# Nanobody edits against an Acinetobacter Xre family antitoxin

The target is an Xre family protein, the antitoxin component of a toxin-antitoxin system from an unclassified Acinetobacter. The sequence used may represent a single domain.

Target sequence: MSSIAIQPDPKTFLAQAVFKAADQLGLSKTQLTSLIGWELNTIQQMENSAKLDPSSPQGESALLLIRLYQGLSAQMSDDPEWISNFMNTFNTASGDIPVQQIQTREGLVKVLNIVEAIKNR

Starting nanobody: QVQLQESGGGLVAAGGSLRLSCAASGNIKSIKIMGWYRQAPGKERELVASIISRSIILYADSVKGRFTISRDNAKNTVYLAMASLKPEDTAVYYCAASEGDFSNVDIIFRGDMDYWGQGTQVTVSS

Here is the predicted structure of the unmutated complex.
Amino acid sequence: MSSIAIQPDPKTFLAQAVFKAADQLGLSKTQLTSLIGWELNTIQQMENSAKLDPSSPQGESALLLIRLYQGLSAQMSDDPEWISNFMNTFNTASGDIPVQQIQTREGLVKVLNIVEAIKNR
Amino acid sequence: QVQLQESGGGLVAAGGSLRLSCAASGNIKSIKIMGWYRQAPGKERELVASIISRSIILYADSVKGRFTISRDNAKNTVYLAMASLKPEDTAVYYCAASEGDFSNVDIIFRGDMDYWGQGTQVTVSS
């Protein structure tokens, strides 16, 4: 008989975590919809009682977004003002404003790589 | 290597409170995730609470509303404030930490953490 499973449900946790990360990164629900590819009503439902499958395309994008927030949070000592300034200021390495870039998966990966390259220094 | 040291366990009456501490030392700059797990006699280790960032905190349903995880980055210490304790909270409580990026939820939910403390006993009497 196997032991008791871990709680809470991973799908519920991922949904809660992605909304927290998006909020901390300054993404609106509309901008999050652009990244995840879900309709706005679906995103609003997710906030209230949602589950997000980590292995789905939407879950993969959510995990990348959380990873970006984690990387910025580690570098900036969890300073919300600094994270907001990074996200909303033109970045010469990425060639655009990060909050605009991360609305697509391709742009999200680009910004993530920049943030993670700084960590490796 | 990272070393984790728990403290604050003990015997407490039901309805009481305890605060556990976990001090981290060593190569702590690589740590991305920290959390508390517990193991009652004869049972497998289970997640209690995990802190991924200041704003992303996870609690097991059984402790939600009663336990609070927090982190003091200046002291490299994670706390678990436990209130309204019940006999079923009796267990050895382990601090755990991971260098792994948050891209794999199994780190938290399967307990695939890189570093573990020795554990501190919490006993809640009726």
């Amino acid at each position: 008989m196997s032991s008791i499973a871990i709680q809470p449900d991973p799908k519920t946790f991922l949904a809660q975590a992605v909304f927290k990360a998006a909020d901390q990164l300054g993404l609106s629900k509309t901008q999050l919809t652009s990244l995840i590819g879900w309709e706005l009503n679906t995103i609003q439902q997710m906030e209230n009682s949602a589950k997000l499958d980590p292995s789905s395309p939407q879950g993969e994008s959510a995990l990348l977004l959380i990873r970006l927030y984690q990387g910025l949070s580690a570098q900036m000592s969890d300073d919300p003002e600094w994270i907001s300034n990074f996200m909303n200021t033109f970045n010469t390495a990425s060639g655009d404003i990060p909050v605009q870039q991360i609305q697509t998966r391709e742009g999200l990966v680009k910004v993530l790589n920049i943030v993670e390259a700084i960590k490796n220094r | 290597q990272v070393q984790l040291q728990e403290s604050g366990g003990g015997l407490v009456a039901a309805g009481g409170s305890l605060r556990l501490s976990c001090a981290a030392s060593g190569n702590i700059k690589s740590i991305k995730i920290m959390g508390w797990y517990r193991q009652a006699p004869g049972k497998e280790r289970e997640l209690v609470a995990s802190i991924i960032s200041r704003s992303i905190i996870l609690y097991a349903d059984s402790v939600k509303g009663r336990f609070t995880i927090s982190r003091d980055n200046a002291k490299n210490t994670v706390y678990l404030a436990m209130a309204s304790l019940k006999p079923e909270d009796t267990a050895v409580y382990y601090c755990a930490a991971s260098e792994g990026d948050f891209s794999n939820v199994d780190i938290i939910f399967r307990g695939d953490m890189d570093y573990w403390g020795q554990g501190t006993q919490v006993t809640v009497s009726s």

The site is mostly helical. It combines nonpolar and aromatic target residues, including P10, F13, A17, A21, L63, I66 and Y69, with polar or charged ones such as K20, Q24, R67 and Q70. Target loops contribute P8, P54, S77 and D78, among others.

Every structure and outcome here is computed, and none rests on measurement. Numbering is sequential along each chain and follows no antibody scheme. Residues belong to the binder unless labelled as the target's. Each mutant is built on and compared with the running best, initially the starting nanobody.

## 1. I108F

I108, in CDR3, rests against target F13. Replacing it with phenylalanine is predicted to weaken binding. The mutant cannot be placed reliably on the target, so its contacts are unknown, but a rigid ring may fit poorly beside target F13.

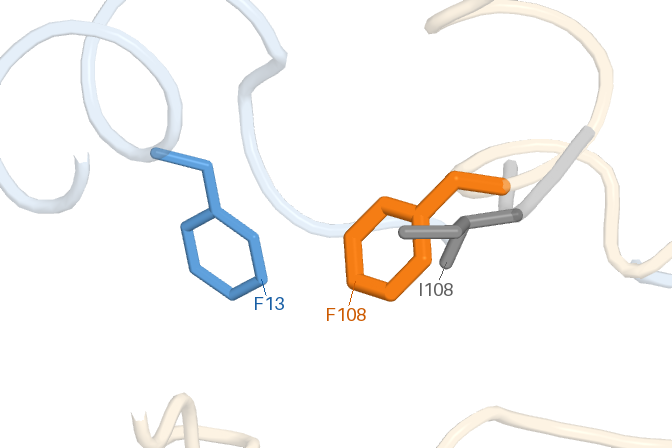
I108F beside target F13, with the old side chain in gray, the new one in orange and the target in blue. Dashes in these pictures mark polar contacts in a single prediction; the text goes by what most predictions agree on, which may be fewer bonds.

## 2. I108W

The same isoleucine, next to target F13, becomes tryptophan. Predicted affinity falls. Again no dependable pose emerges, and the two results suggest that this position has little room for an aromatic side chain.

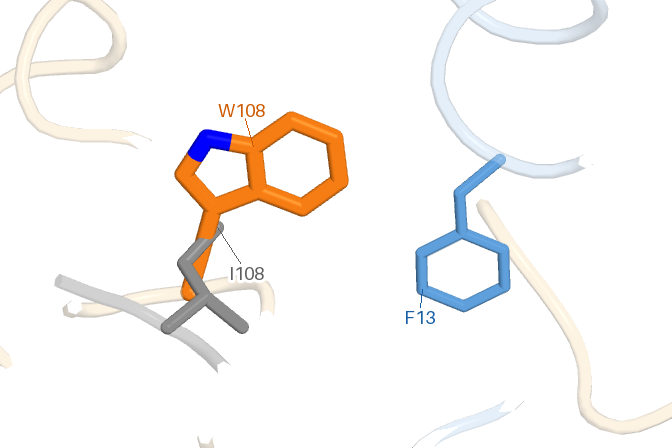
I108W with target F13.

## 3. D101V

D101 in CDR3 lies against target R67 and forms a salt bridge with it, but also sits near the like-charged target E116. The valine mutant is superior by the score and becomes the running best.

V101 still contacts target R67. Elsewhere, R54 reaches target S77 and V105 reaches target P10, while K32 loses a backbone hydrogen bond to target Q70. Removing the repulsion, along with the cost of stripping water from a carboxylate, may outweigh the lost salt bridge.

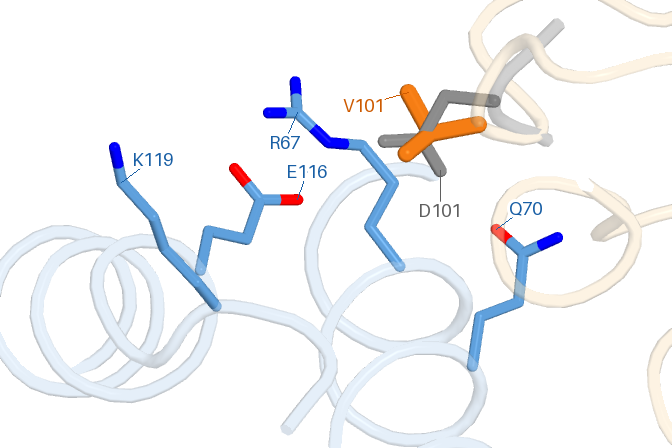
D101V among target R67, Q70, E116 and K119.

## 4. V105I

V105 in CDR3 touches target P10 and P54. With isoleucine here, the nanobody is less likely to bind, by the model. I105 keeps target P10 but loses target P54, perhaps because a larger β-branched side chain cannot settle against both prolines.

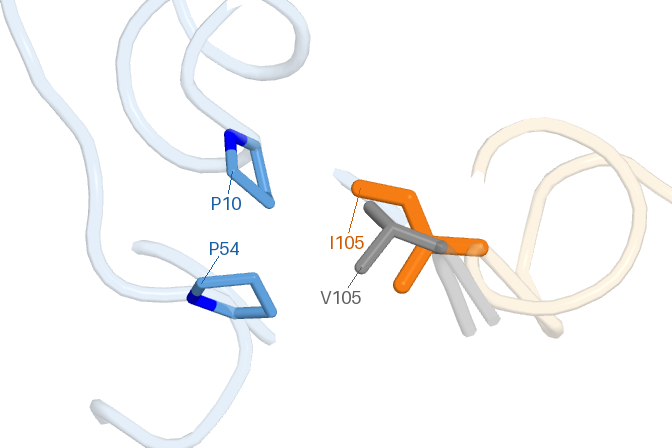
V105I with target P10 and P54.

## 5. V105M

Methionine replaces the same valine at target P10 and P54. Predicted affinity is essentially unchanged, and V105 stays. M105 retains both prolines and adds target L14. Its flexibility may help it fit, while the cost of ordering the longer chain could cancel the gain.

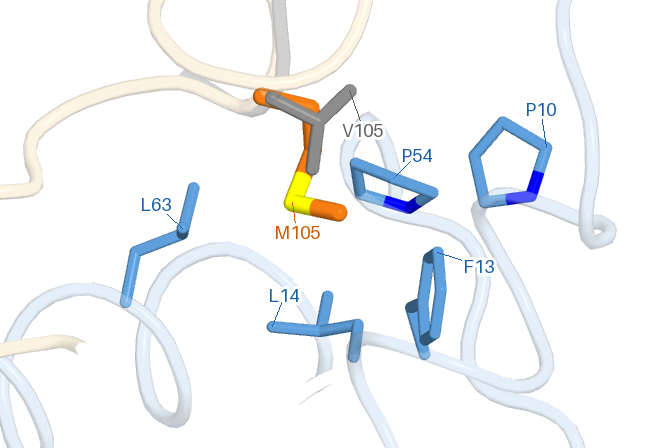
V105M among target P10, F13, L14, P54 and L63.

## 6. K29D/I56E

K29 in CDR1 has no persistent target contact, whereas I56 in CDR2 nestles among target F13, A17, K20, A21 and Y69. Making both acidic is predicted to weaken binding greatly. No reliable complex results. Burying a charge in the largely nonpolar surroundings of I56 is a plausible cause, although the edits are not tested separately.

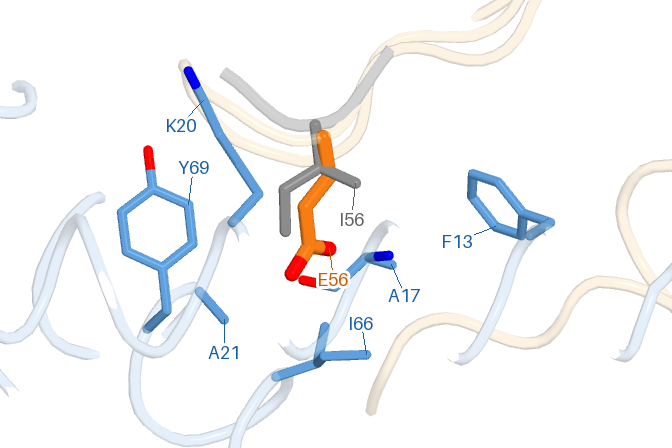
I56E laid onto the earlier design's pose, with target F13, A17, K20, A21 and Y69.

## 7. S53I/S55H/S103F

In CDR2, S53 lies against target Y69 and S55 hydrogen-bonds to it; S103 in CDR3 grazes target L63. The mutant is far inferior by the score. Its placement is uncertain. Bulky replacements for these small serines may crowd the interface, but no single edit can be blamed.

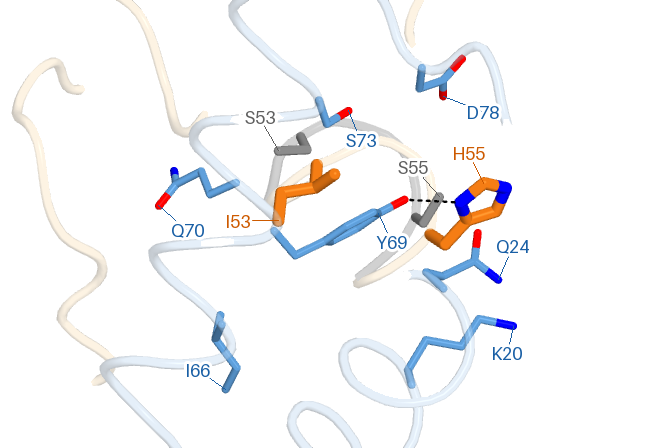
S55H and S53I near target K20, Q24, Y69, Q70 and S73.

## 8. I57L/L58F/Y59V

Within this CDR2 stretch, L58 contacts target P8 and F13, while I57 only brushes target F13 and Y59 skims target P8. Predicted affinity falls sharply with the three edits. There is no trustworthy pose, so contacts cannot explain the loss. Reshaping consecutive residues might disturb how this segment meets the target.

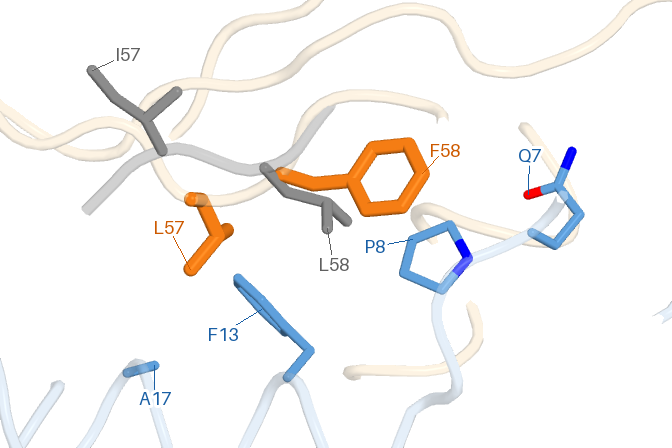
L58F and I57L laid onto the earlier design's pose, with target Q7, P8, F13 and A17.

## 9. K32N/F109N

K32 in CDR1 touches target Q70, and F109 in CDR3 covers target P8, P10 and F13. The double asparagine mutant is much less likely to bind, by the model. Its binding geometry is unresolved. A small polar amide probably covers the proline and phenylalanine rings poorly, though K32N may also contribute.

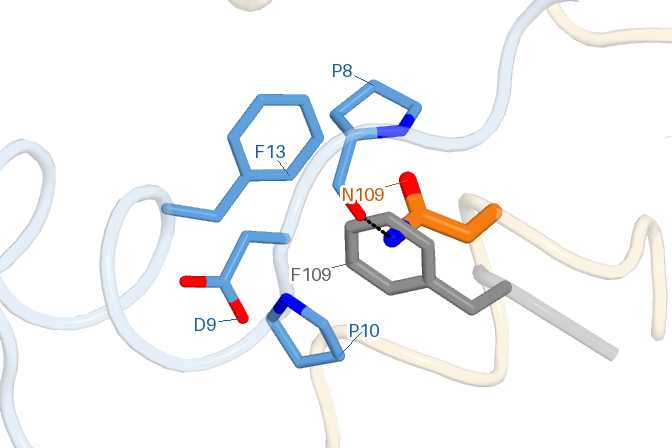
F109N with target P8, D9, P10 and F13.

## 10. V101L

V101 in CDR3 sits against target R67. Lengthening it to leucine is predicted to weaken binding, so valine remains. L101 touches target R67 and Q70, and framework L47 meets target P8, but R54 loses its packing against target S77. The larger side chain may shift the binder unfavorably despite the added contacts.

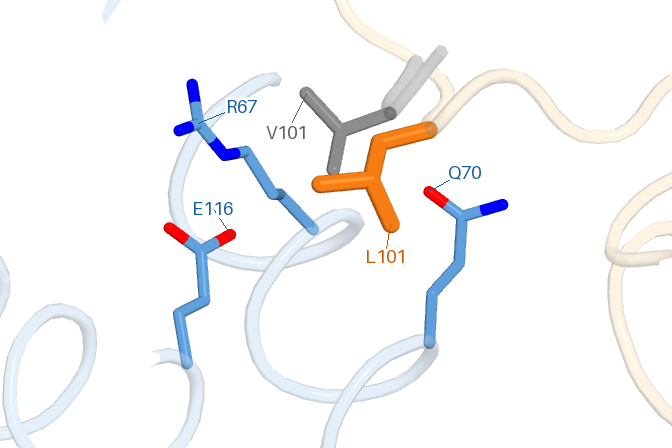
V101L with target R67, Q70 and E116.

## 11. K32Q/R54K

K32 contacts target Q70. R54 in CDR2 lies against target S77 and D78, hydrogen-bonding to the backbone of the former and forming a salt bridge with the latter. Predicted affinity rises with the paired edits, and both join D101V in the running best.

Q32 keeps target Q70, while K54 retains only packing against target D78. These contacts do not explain the gain. Glutamine may relieve repulsion from target K119, which is near K32 in the starting design, but neither edit is isolated.

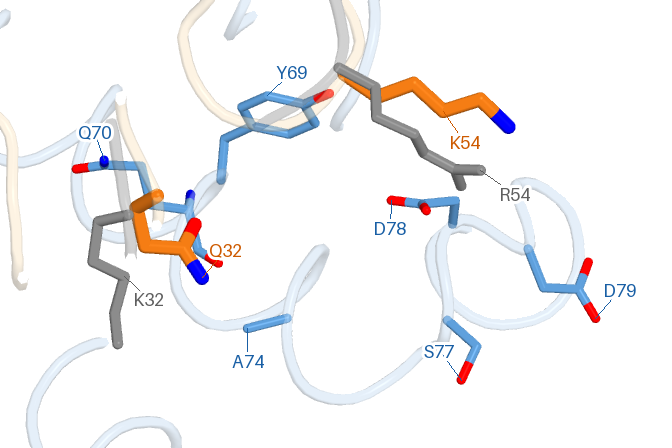
R54K and K32Q with target Y69, Q70, S77 and D78.

## 12. F102I

F102 in CDR3 spans target F13, L63 and I66 and makes a backbone hydrogen bond to target Q70. The isoleucine mutant is inferior by the score.

I102 keeps all of these except target F13. V101 gains target Q70, but I56 loses target F13 and V105 loses target P10. The ring probably supplies the reach needed to bridge this nonpolar surface.

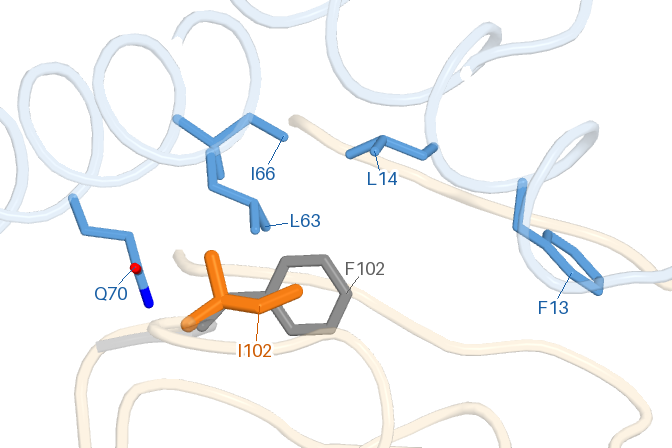
F102I among target F13, L14, L63, I66 and Q70.

## 13. I56V

I56 contacts target F13, A17, K20, A21 and Y69, and valine shortens it by one carbon. This is predicted to weaken binding severely.

V56 no longer reaches target F13, S55 loses its hydrogen bond to target Y69, and D61 parts from target I6. Incomplete filling of this pocket may unsettle the neighboring CDR2 residues, which would make the loss larger than the small edit suggests.

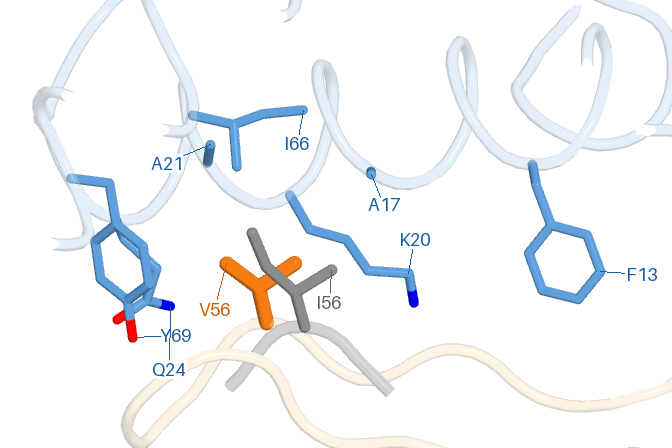
I56V among target F13, A17, K20, A21 and Y69.

## 14. S53G/D106N/F109I

S53 in CDR2 touches target Y69. In CDR3, D106 has no lasting target contact and F109 lies across target P8, D9, P10 and F13. Together the edits are predicted to strengthen binding, and all three are carried forward.

G53 only grazes target Y69 and S73, N106 still has no steady partner, and I109 keeps target P10 and F13. K54 gains a backbone hydrogen bond to target Y69, and L58 exchanges target P8 for target Q16 and A17. I56 loses target F13 and D61 loses target I6, so neither contact appears essential. Glycine may let CDR2 settle against the helices while isoleucine preserves nonpolar cover, but the credit belongs to the set.

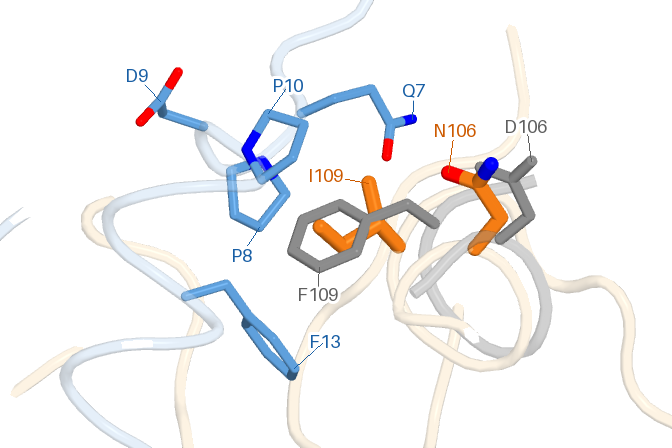
F109I and D106N with target Q7, P8, D9, P10 and F13.

## 15. I107M

I107 in CDR3 makes no sustained contact with the target. The methionine mutant is less likely to bind, by the model.

M107 also lacks a steady partner. L47 gains target F13, but L58 loses target K20, F102 loses target F13 and V105 loses target L14. The effect seems indirect, with isoleucine perhaps helping to hold the loop in shape.

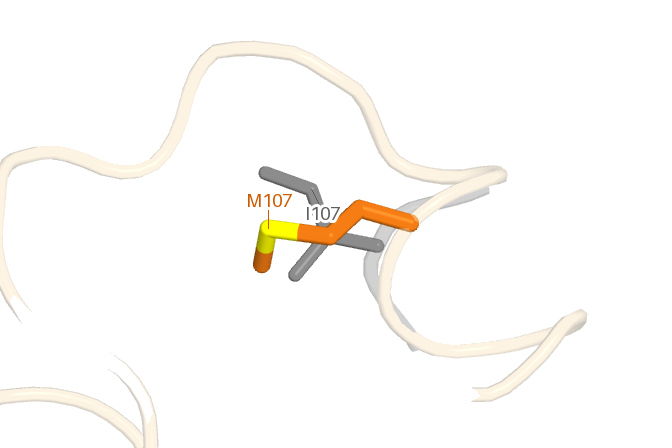
I107M, with no target residue close enough to be drawn.

## 16. I56R/I108L

I56 in CDR2 now sits among target A17, K20, A21 and Y69, and I108 in CDR3 rests on target F13. Predicted affinity falls steeply for this mutant. No credible pose is found. Arginine would bring a long, positive side chain into a snug pocket beside target K20, a likely penalty, although I108L may share responsibility.

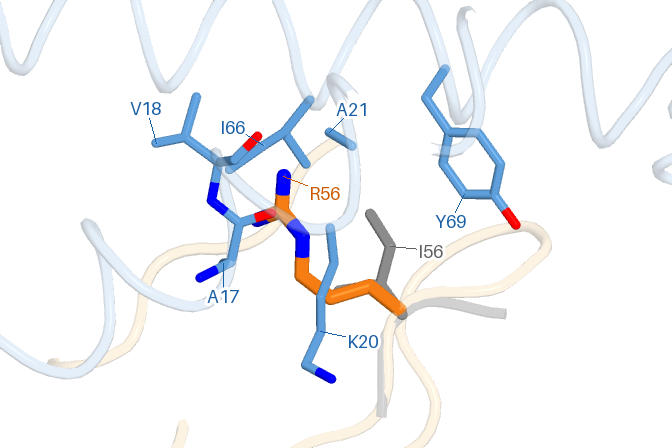
I56R laid onto the earlier design's pose, with target A17, V18, K20, A21, I66 and Y69.

## The resulting design

The overall best is mutant 14, which carries K32Q/S53G/R54K/D101V/D106N/F109I relative to the start. It is far superior to the starting nanobody by the score, although its interface is predicted with only moderate confidence.

Final sequence: QVQLQESGGGLVAAGGSLRLSCAASGNIKSIQIMGWYRQAPGKERELVASIIGKSIILYADSVKGRFTISRDNAKNTVYLAMASLKPEDTAVYYCAASEGVFSNVNIIIRGDMDYWGQGTQVTVSS

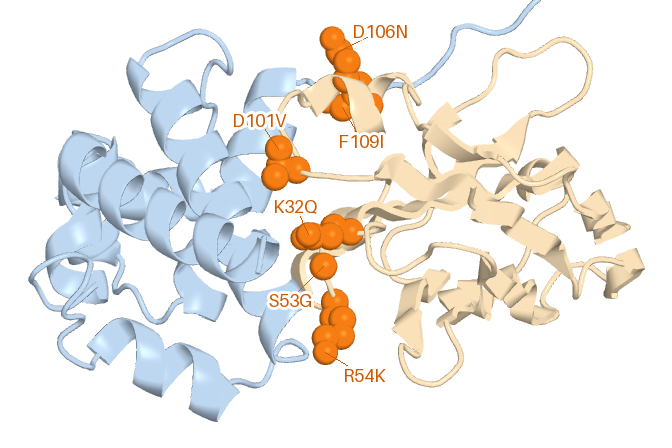
The whole final complex, with the target in pale blue, the binder in pale orange and side chains that differ from the start as orange spheres.

## What this target wants from a binder

The predictions favor closely fitted nonpolar cover around target F13, supplied by L58, F102, V105, I108 and I109. Phenylalanine is preferred to isoleucine at 102, where it also reaches target L63 and I66, whereas isoleucine is preferred to aromatic rings at 108. Position 105 accepts valine or methionine, and 109 accommodates isoleucine or phenylalanine. In CDR2, position 56 favors isoleucine against target A17, K20, A21 and Y69, and even valine is costly.

Hydrogen bonds border this modelled core: S55 pairs with target Q24, and backbone bonds link K54 and S55 to target Y69, and G100 and F102 to target Q70. Beside target R67, compact, neutral V101 is favored over both aspartate and leucine. Q32, G53, K54, N106 and I109 are supported only within their combinations.

The predictions argue against isoleucine at 105 and against methionine at 107, even though the latter has no steady target contact. With less certainty, because the edits come in groups, they also disfavor charge at 56, a small polar residue at 109, added bulk at 53, 55 and 103, and reshaping 57 through 59 all at once.